Engineer: The target is a MazG-like nucleotide pyrophosphohydrolase from Fromanvirus: MPEYPANLPIKTLEDIERYAAEADRSNINVLDPTACNNNRARWSAAALHTYAKTVGAEDVEQAISDMLGDLLHLCDAAKLDFSELYDQGRWHYAAELGGE

The starting antibody Fv is: VH: QVQLQQSDAELVKPGASVKISCKASGYNFTYYVLHWAKQKPEQGLEWIGYILPKYGLIKYNEKFKGKATLTADKSSSTAYMQLNSLTSEDSAVYFCKRNGRSHWGQGTTLTVSS VL: DIQMTQSPASLSVSVGETVTITCRASENIDGVLAWYQQKQGKSPQLLVYAASKLADGVPSRFSGSGSGTQYSLKINSLQSEDFGSYYCQHHTAEGETFGGGTRLEIK

Computed backbone of the complex, before any changes:
């Protein structure tokens, strides 16, 4: 059985709530990088669901877009450069994909 | 408090190799990319490459491939840059820099002289 | 590869003057540009990030502006501690590119 909702769009807050519920709190399984990356996606879904409820976002695309904008505001408040942090995330993401 | 402490100035002969160190403290060394840059007085700053110590992920500016070799020792939180086949064109100040806010090492002066 | 063309290469000016330094990118960089100040014998210090945002502790006489391919650093009412070299810098996950630098000297 594919992981819910592996074959379906994740559109609603109900969808991300269910998707997040299968998160494994351990991120260490060096034998299965795909399972590790699936867990990373679910961790972000858990955080996004909490955020979306807080700000009143109505669907997944709106919640992600709103969070990105709010992260820009948070970076301004903290005197952090969002683009440098985004690059930092991109390096980790590429490595986690097994990027070449 | 983030600190990057670089090794002392080096005076070396042409054709030799040198290894410059950058010891990190005050942050999670393996998490952040560390950049290296070269500065000649008349030519400004040039980016050499980066290393992400957690994965050993390395990228070089094409100009420095074969000249520079980047490594890191996670247990000592220290990054290294080796420069090979030194010529007078390699005489410069070399900086390490952590990705993120302005976190630069103090610089290491390399003088290549007969 | 993105090229950064910085001008002028040097300026000779007096305290109290207003200075503008420009940096042109070979393609759109979407405001991903920093300005550094470097005093002789020191490491570079961040002045501006994201094209227009002042780094912590930087005096308000410094300002950055621009979009697309064209960016500027302005120094109003130059102070004696502002002499030194200035660099623009663009970065991506693929690397960093510096402008050629501007040496700001006392007249």

Where do they meet?

Analyst: Every structure and effect here comes from prediction, not measurement. Binder residues carry H: or L: for the heavy or light chain, target residues have no prefix, and numbering is sequential along each chain.

The site is mostly helical. Trp91 is surrounded by H:Val33, H:His35, H:Tyr50, H:Leu52, H:Leu57, H:Asn99 and L:Ala93. CDR-H1 hydrogen-bonds to Gln88 and His92, CDR-H3 to Glu84, and L:His91 to Ser83 and Asp87. L:Lys53 forms a salt bridge with Asp76.

Engineer: Does H:Y31K give the target a stronger partner than the starting design, our first template?

Analyst: No, a weaker one is predicted. H:Tyr31 lies against Gln88 and His92 and bonds to both through its backbone. The lysine variant cannot be placed reliably, so blaming the missing ring is only an inference.

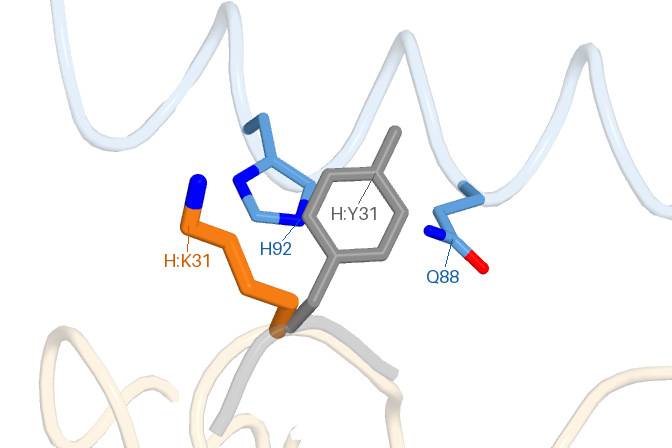
H:Y31K beside Gln88 and His92, with the old side chain gray, the new one orange and target residues blue. Throughout, dashed lines are the polar contacts of just the one model drawn; the discussion ignores those that don't recur across predictions.

Engineer: What is the net effect of L:G31N+L:T92S?

Analyst: A predicted gain in binding, and this becomes the template. Neither L:Gly31 nor L:Asn31 keeps a consistent contact, and L:Ser92 only grazes Asp87 and Trp91, as threonine does. Nearby, L:Ala93 stops packing against Asp87. These contacts do not explain the gain, and neither replacement can take the credit alone.

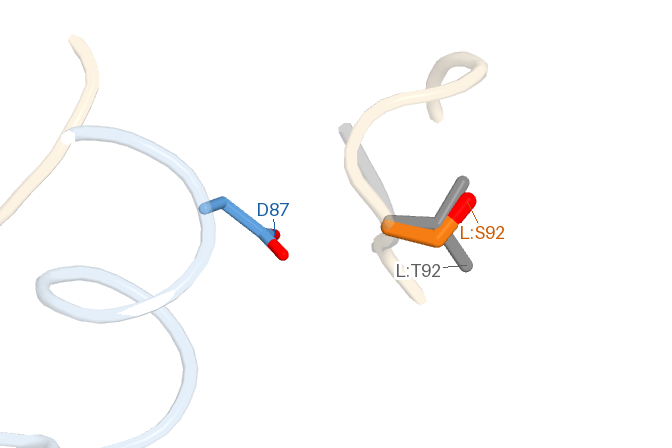
L:T92S with the target's Asp87.

Engineer: Would H:G100V make a stronger or a weaker candidate?

Analyst: Neither; it is modelled as equivalent, so the template stays. In CDR-H3, valine keeps glycine's backbone bond to Glu84 and adds packing against Glu84 and Leu85. Its neighbour H:Asn99 gains contact with Gln88 but loses Trp91 and its bond to the Glu84 backbone. The changes may cancel.

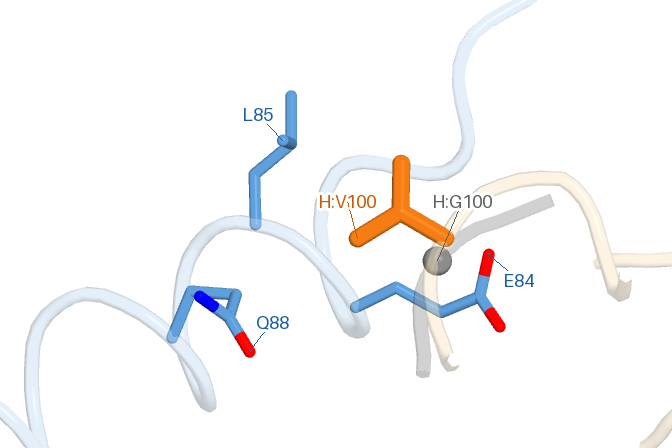
H:G100V with Glu84, Leu85 and Gln88.

Engineer: Predict the consequence of H:Y32Q+H:S102V for target engagement.

Analyst: Much weaker engagement is expected. In the template, H:Tyr32 rests against Gln88, while H:Ser102 hardly reaches Glu84. The variant has no dependable pose. Losing the aromatic support in CDR-H1 is a plausible cause, but this trial cannot separate the replacements.

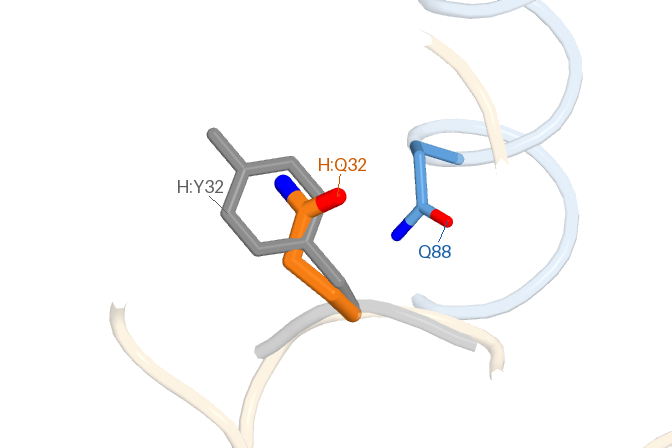
H:Y32Q near Gln88, with the variant laid onto the earlier design's pose.

Engineer: Assume L:A93L is introduced. Is binding predicted to drop?

Analyst: No, it is predicted to stay level, and alanine stays. L:Ala93 in CDR-L3 touches Trp91 and makes backbone hydrogen bonds to Asp87 and Trp91. Leucine spreads across Asp87, Arg90 and Trp91, but those bonds disappear, as does the one from H:Asn99 to the Glu84 backbone. Extra packing seems only to offset the lost polar contacts.

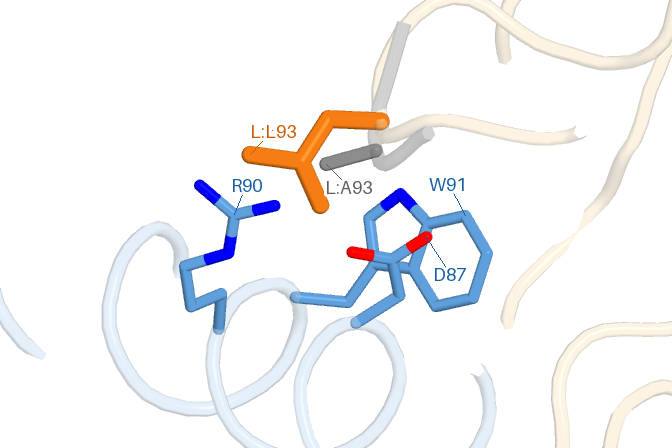
L:A93L with Asp87, Arg90 and Trp91.

Engineer: Does H:Y55P+H:R101Y give the target a stronger partner?

Analyst: No, a weaker one in the prediction. H:Tyr55 in CDR-H2 covers His92, Ala95 and Glu100, and proline gives up His92. H:Arg101 only skims the target, whereas the new tyrosine bonds to Asp81 and lies against Asp81 and Glu84. Meanwhile Gln88 loses its bonds to H:Val33 and H:Asn99, and the latter also releases the Glu84 backbone. Those losses may outweigh the additions, though neither replacement is isolated.

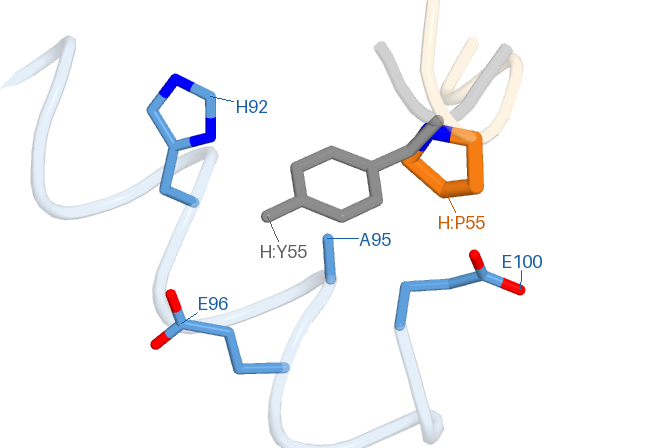
H:Y55P with His92, Ala95, Glu96 and Glu100.

Engineer: What is the net effect of H:Y31K on the current template?

Analyst: A net loss in computed binding. Lysine preserves the backbone bonds to Gln88 and His92 but lacks the ring's packing against His92. H:Val33 and H:Asn99 also lose their bonds to Gln88, and H:Asn99 its bond to Glu84. In this template, the tyrosine may help keep those neighbours aligned.

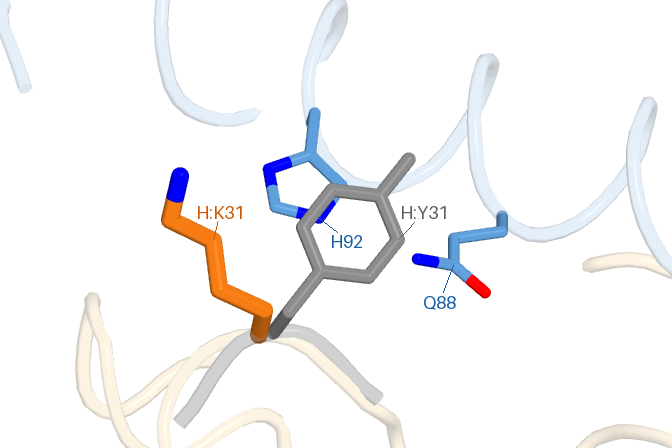
H:Y31K with Gln88 and His92.

Engineer: Would H:Y32G+H:Y50N be a stronger or a weaker candidate?

Analyst: Far weaker, by prediction. It removes the H:Tyr32 ring from Gln88, along with H:Tyr50, which both touches and hydrogen-bonds to Trp91. No trustworthy pose shows what takes their place. Both trials that replace H:Tyr32 fare very badly, which suggests that it matters, but each includes another replacement.

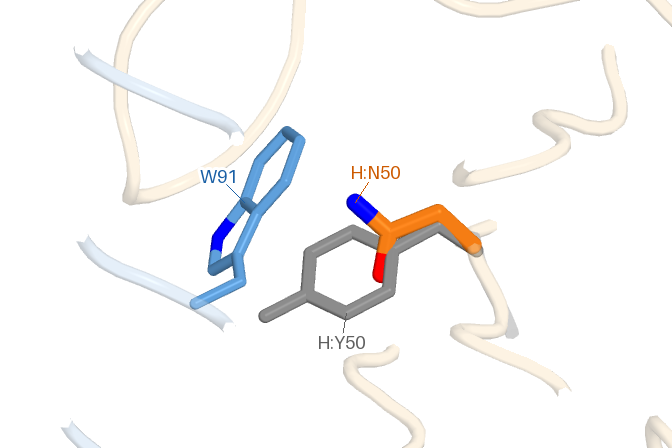
H:Y50N with the target's Trp91.

Engineer: Predict the consequence of H:Y55N for engagement.

Analyst: Weaker engagement is expected. The shorter asparagine retains Glu100 but loses tyrosine's contacts with His92 and Ala95. With no other replacement involved, this suggests that a broad ring suits that stretch of helix, consistent with the proline trial.

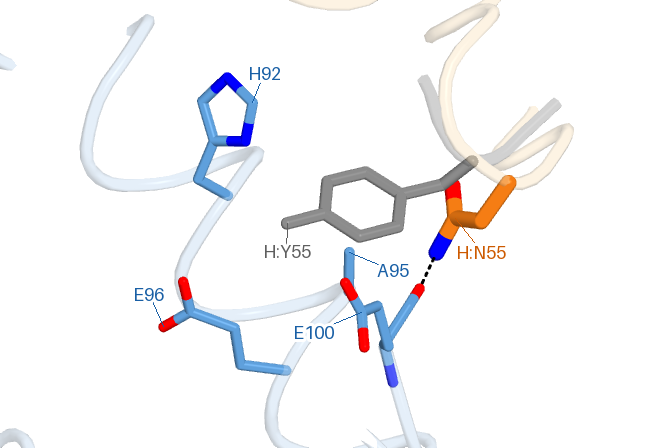
H:Y55N with His92, Ala95, Glu96 and Glu100.

Engineer: Assume L:Y49L is introduced. Is binding predicted to drop?

Analyst: Yes, it is predicted to drop. This framework position meets the target's loop at Asp81 with either side chain. The visible loss is elsewhere, between H:Tyr32 and Gln88. The light-chain tyrosine may therefore help set how the whole Fv sits.

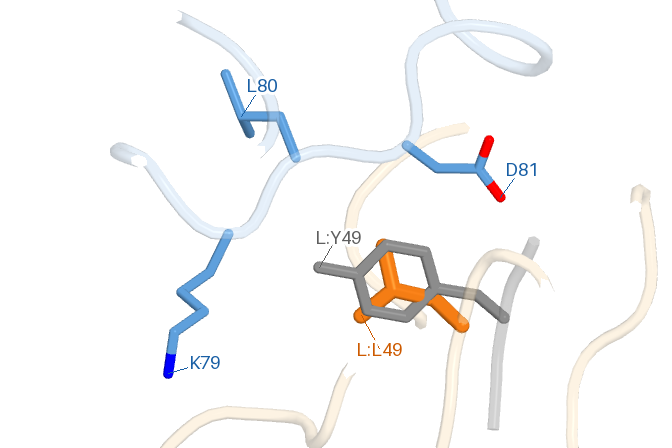
L:Y49L with Lys79, Leu80 and Asp81.

Engineer: Does H:Y50A give the target a stronger partner than the template?

Analyst: Yes, a stronger one is predicted, and it becomes the template. Alanine gives up tyrosine's hydrogen bond to Trp91 but still touches it. H:Lys59 now reaches Trp91, H:Leu57 reaches Ala95 and L:Ala93 reaches Arg90, while H:Asn99 and L:Ala93 stop packing against Trp91. A smaller side chain may let the helix settle closer to CDR-H2, which could be worth more than the bond.

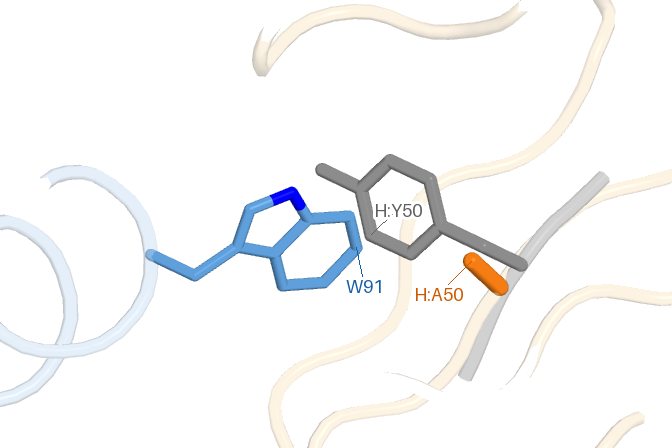
H:Y50A with the target's Trp91.

Engineer: What is the net effect of H:K59W+H:G100E?

Analyst: A net loss in modelled binding. H:Trp59 touches Trp91, as lysine does. H:Glu100 meets Leu85 but loses glycine's backbone bond to Glu84, which now bonds to H:Asn99 and L:His91. H:Arg101 loses a bond to the Lys79 backbone. A carboxylate near Asp81 and Glu84 could be repelled, but the bulky tryptophan could also be responsible.

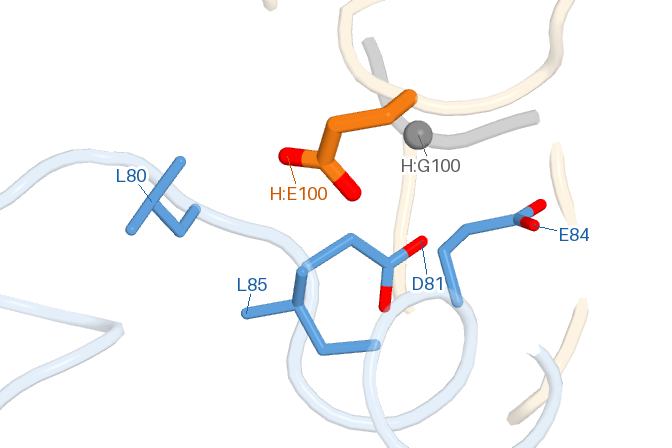
H:G100E with Leu80, Asp81, Glu84 and Leu85.

Engineer: Would H:N99S+H:G100K be a stronger or a weaker candidate?

Analyst: Neither; it is computed to be equivalent and is not kept. Serine bonds to Gln88 where asparagine bonds to the Glu84 backbone. Lysine loses glycine's bond and merely brushes Leu80 and Glu84, while H:Arg101 releases the Ala78 backbone. Despite the acidic surroundings, the added positive charge finds no salt bridge.

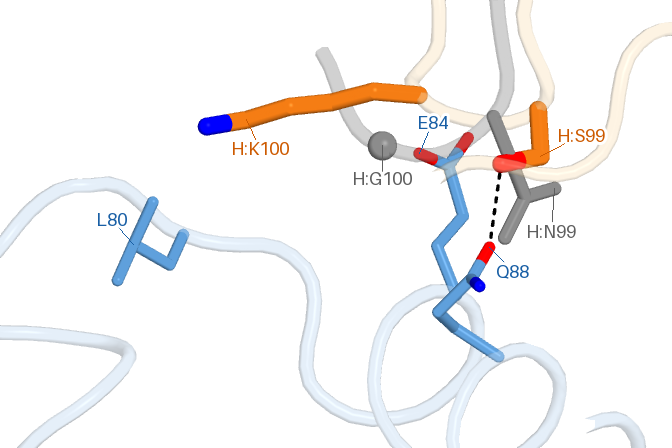
H:N99S+H:G100K with Leu80, Glu84 and Gln88.

Engineer: Predict the consequence of H:Y31K now that the template has H:Ala50.

Analyst: No change in engagement is expected, and tyrosine stays. Lysine keeps the backbone bond to His92 and loses the packing against Gln88 and His92. H:Asn99 gains contact with Gln88, while H:Lys54 comes near the similarly charged Arg40. Since this replacement hurts the earlier templates, the interface seems less dependent on this ring once H:Ala50 is present.

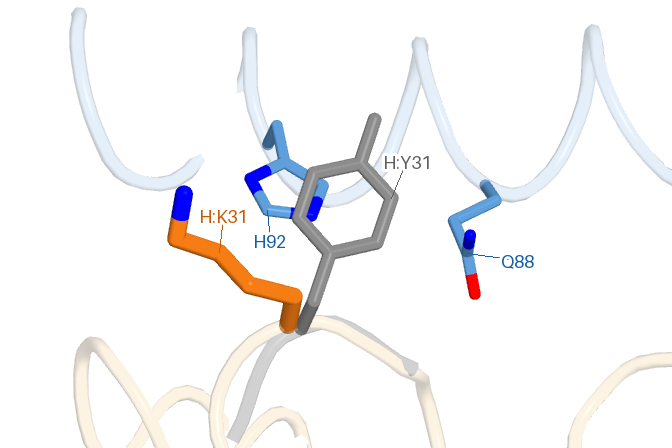
H:Y31K with Gln88 and His92.

Engineer: Assume H:Y31T instead. Is binding predicted to drop?

Analyst: No, it is predicted to stay level, leaving the template unchanged. Threonine also loses the ring's packing, but its backbone bonds to Gln88 as well as His92. In this template, the main chain appears to do most of the work here.

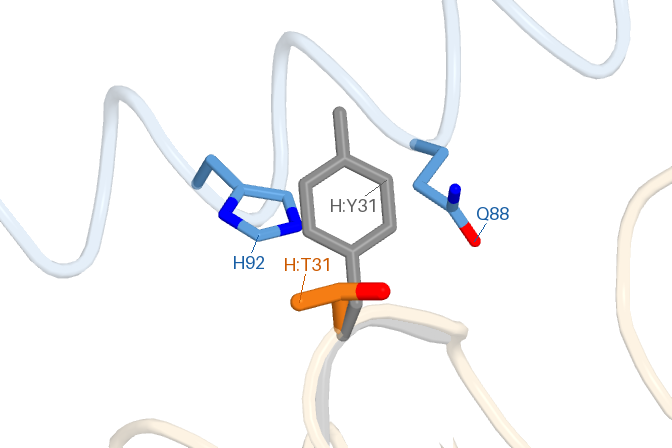
H:Y31T with Gln88 and His92.

Engineer: Does H:G100V give the target a stronger partner than this template?

Analyst: Yes, a stronger one is predicted, and it becomes the template. Valine exchanges glycine's backbone bond to Glu84 for packing against Glu84 and Leu85, whose hydrocarbon portions suit a small hydrophobic group. Unlike in the earlier valine trial, H:Asn99 loses nothing. The two templates differ only by H:Y50A, which may let the added packing come without that cost.

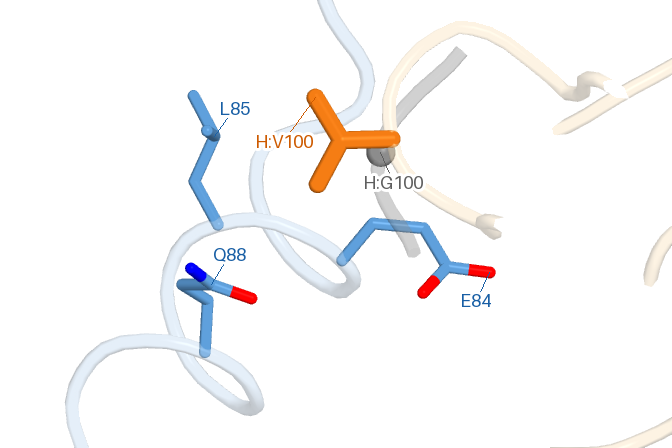
H:G100V with Glu84, Leu85 and Gln88.

Engineer: What is the net effect of H:N99F?

Analyst: No net effect is predicted, so asparagine stays. H:Asn99 touches and hydrogen-bonds to Glu84. Phenylalanine loses the bond but spans Glu84, Asp87 and Gln88, and H:Val100 also reaches Gln88. Wider packing apparently balances the polar loss.

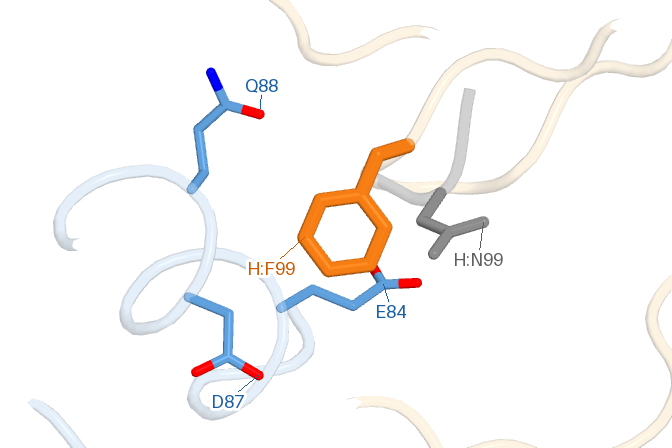
H:N99F with Glu84, Asp87 and Gln88.

Engineer: Which design is best overall?

Analyst: The one carrying L:G31N+L:T92S+H:Y50A+H:G100V. It is predicted to bind far better than the start, with moderate confidence in the modelled interface.

Its sequence is: VH: QVQLQQSDAELVKPGASVKISCKASGYNFTYYVLHWAKQKPEQGLEWIGAILPKYGLIKYNEKFKGKATLTADKSSSTAYMQLNSLTSEDSAVYFCKRNVRSHWGQGTTLTVSS VL: DIQMTQSPASLSVSVGETVTITCRASENIDNVLAWYQQKQGKSPQLLVYAASKLADGVPSRFSGSGSGTQYSLKINSLQSEDFGSYYCQHHSAEGETFGGGTRLEIK

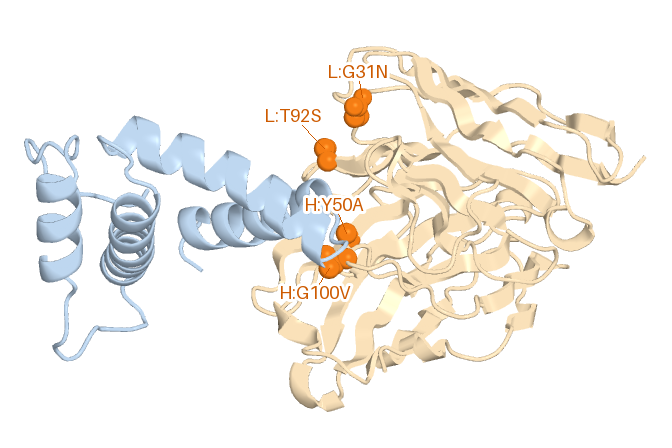
The final complex, with the target pale blue, the binder pale orange and side chains that differ from the start as orange spheres.

Engineer: What does this target want from a binder?

Analyst: The predictions favor a largely aliphatic cradle for Trp91, made of H:Val33, H:Leu52, H:Leu57 and H:Lys59, with a small H:Ala50. They favor the H:Tyr55 ring over His92 and Ala95 and, once H:Ala50 is present, a compact hydrophobic H:Val100 against Glu84 and Leu85. L:Asn31 and L:Ser92 are favored as a pair, for no evident reason.

Polar contacts complete the modelled site. The backbones of H:Tyr31 and H:Val33 hold Gln88, L:His91 bonds to Ser83, Glu84 and Asp87, and the L:Ala93 backbone bonds to Asp87 and Trp91. L:Lys53, L:Asp56 and L:Glu94 form salt bridges with Asp76, Lys79 and Arg90 respectively, though no trial tests them.

The predictions argue against shrinking H:Tyr55 or putting leucine in place of L:Tyr49. On the evidence of paired replacements only, they also discourage removing H:Tyr32 or putting an acid in place of H:Val100. Extra bulk at L:Ala93 or H:Asn99 trades hydrogen bonds for packing without predicted gain, and H:Tyr31 tolerates replacement only with H:Ala50 present.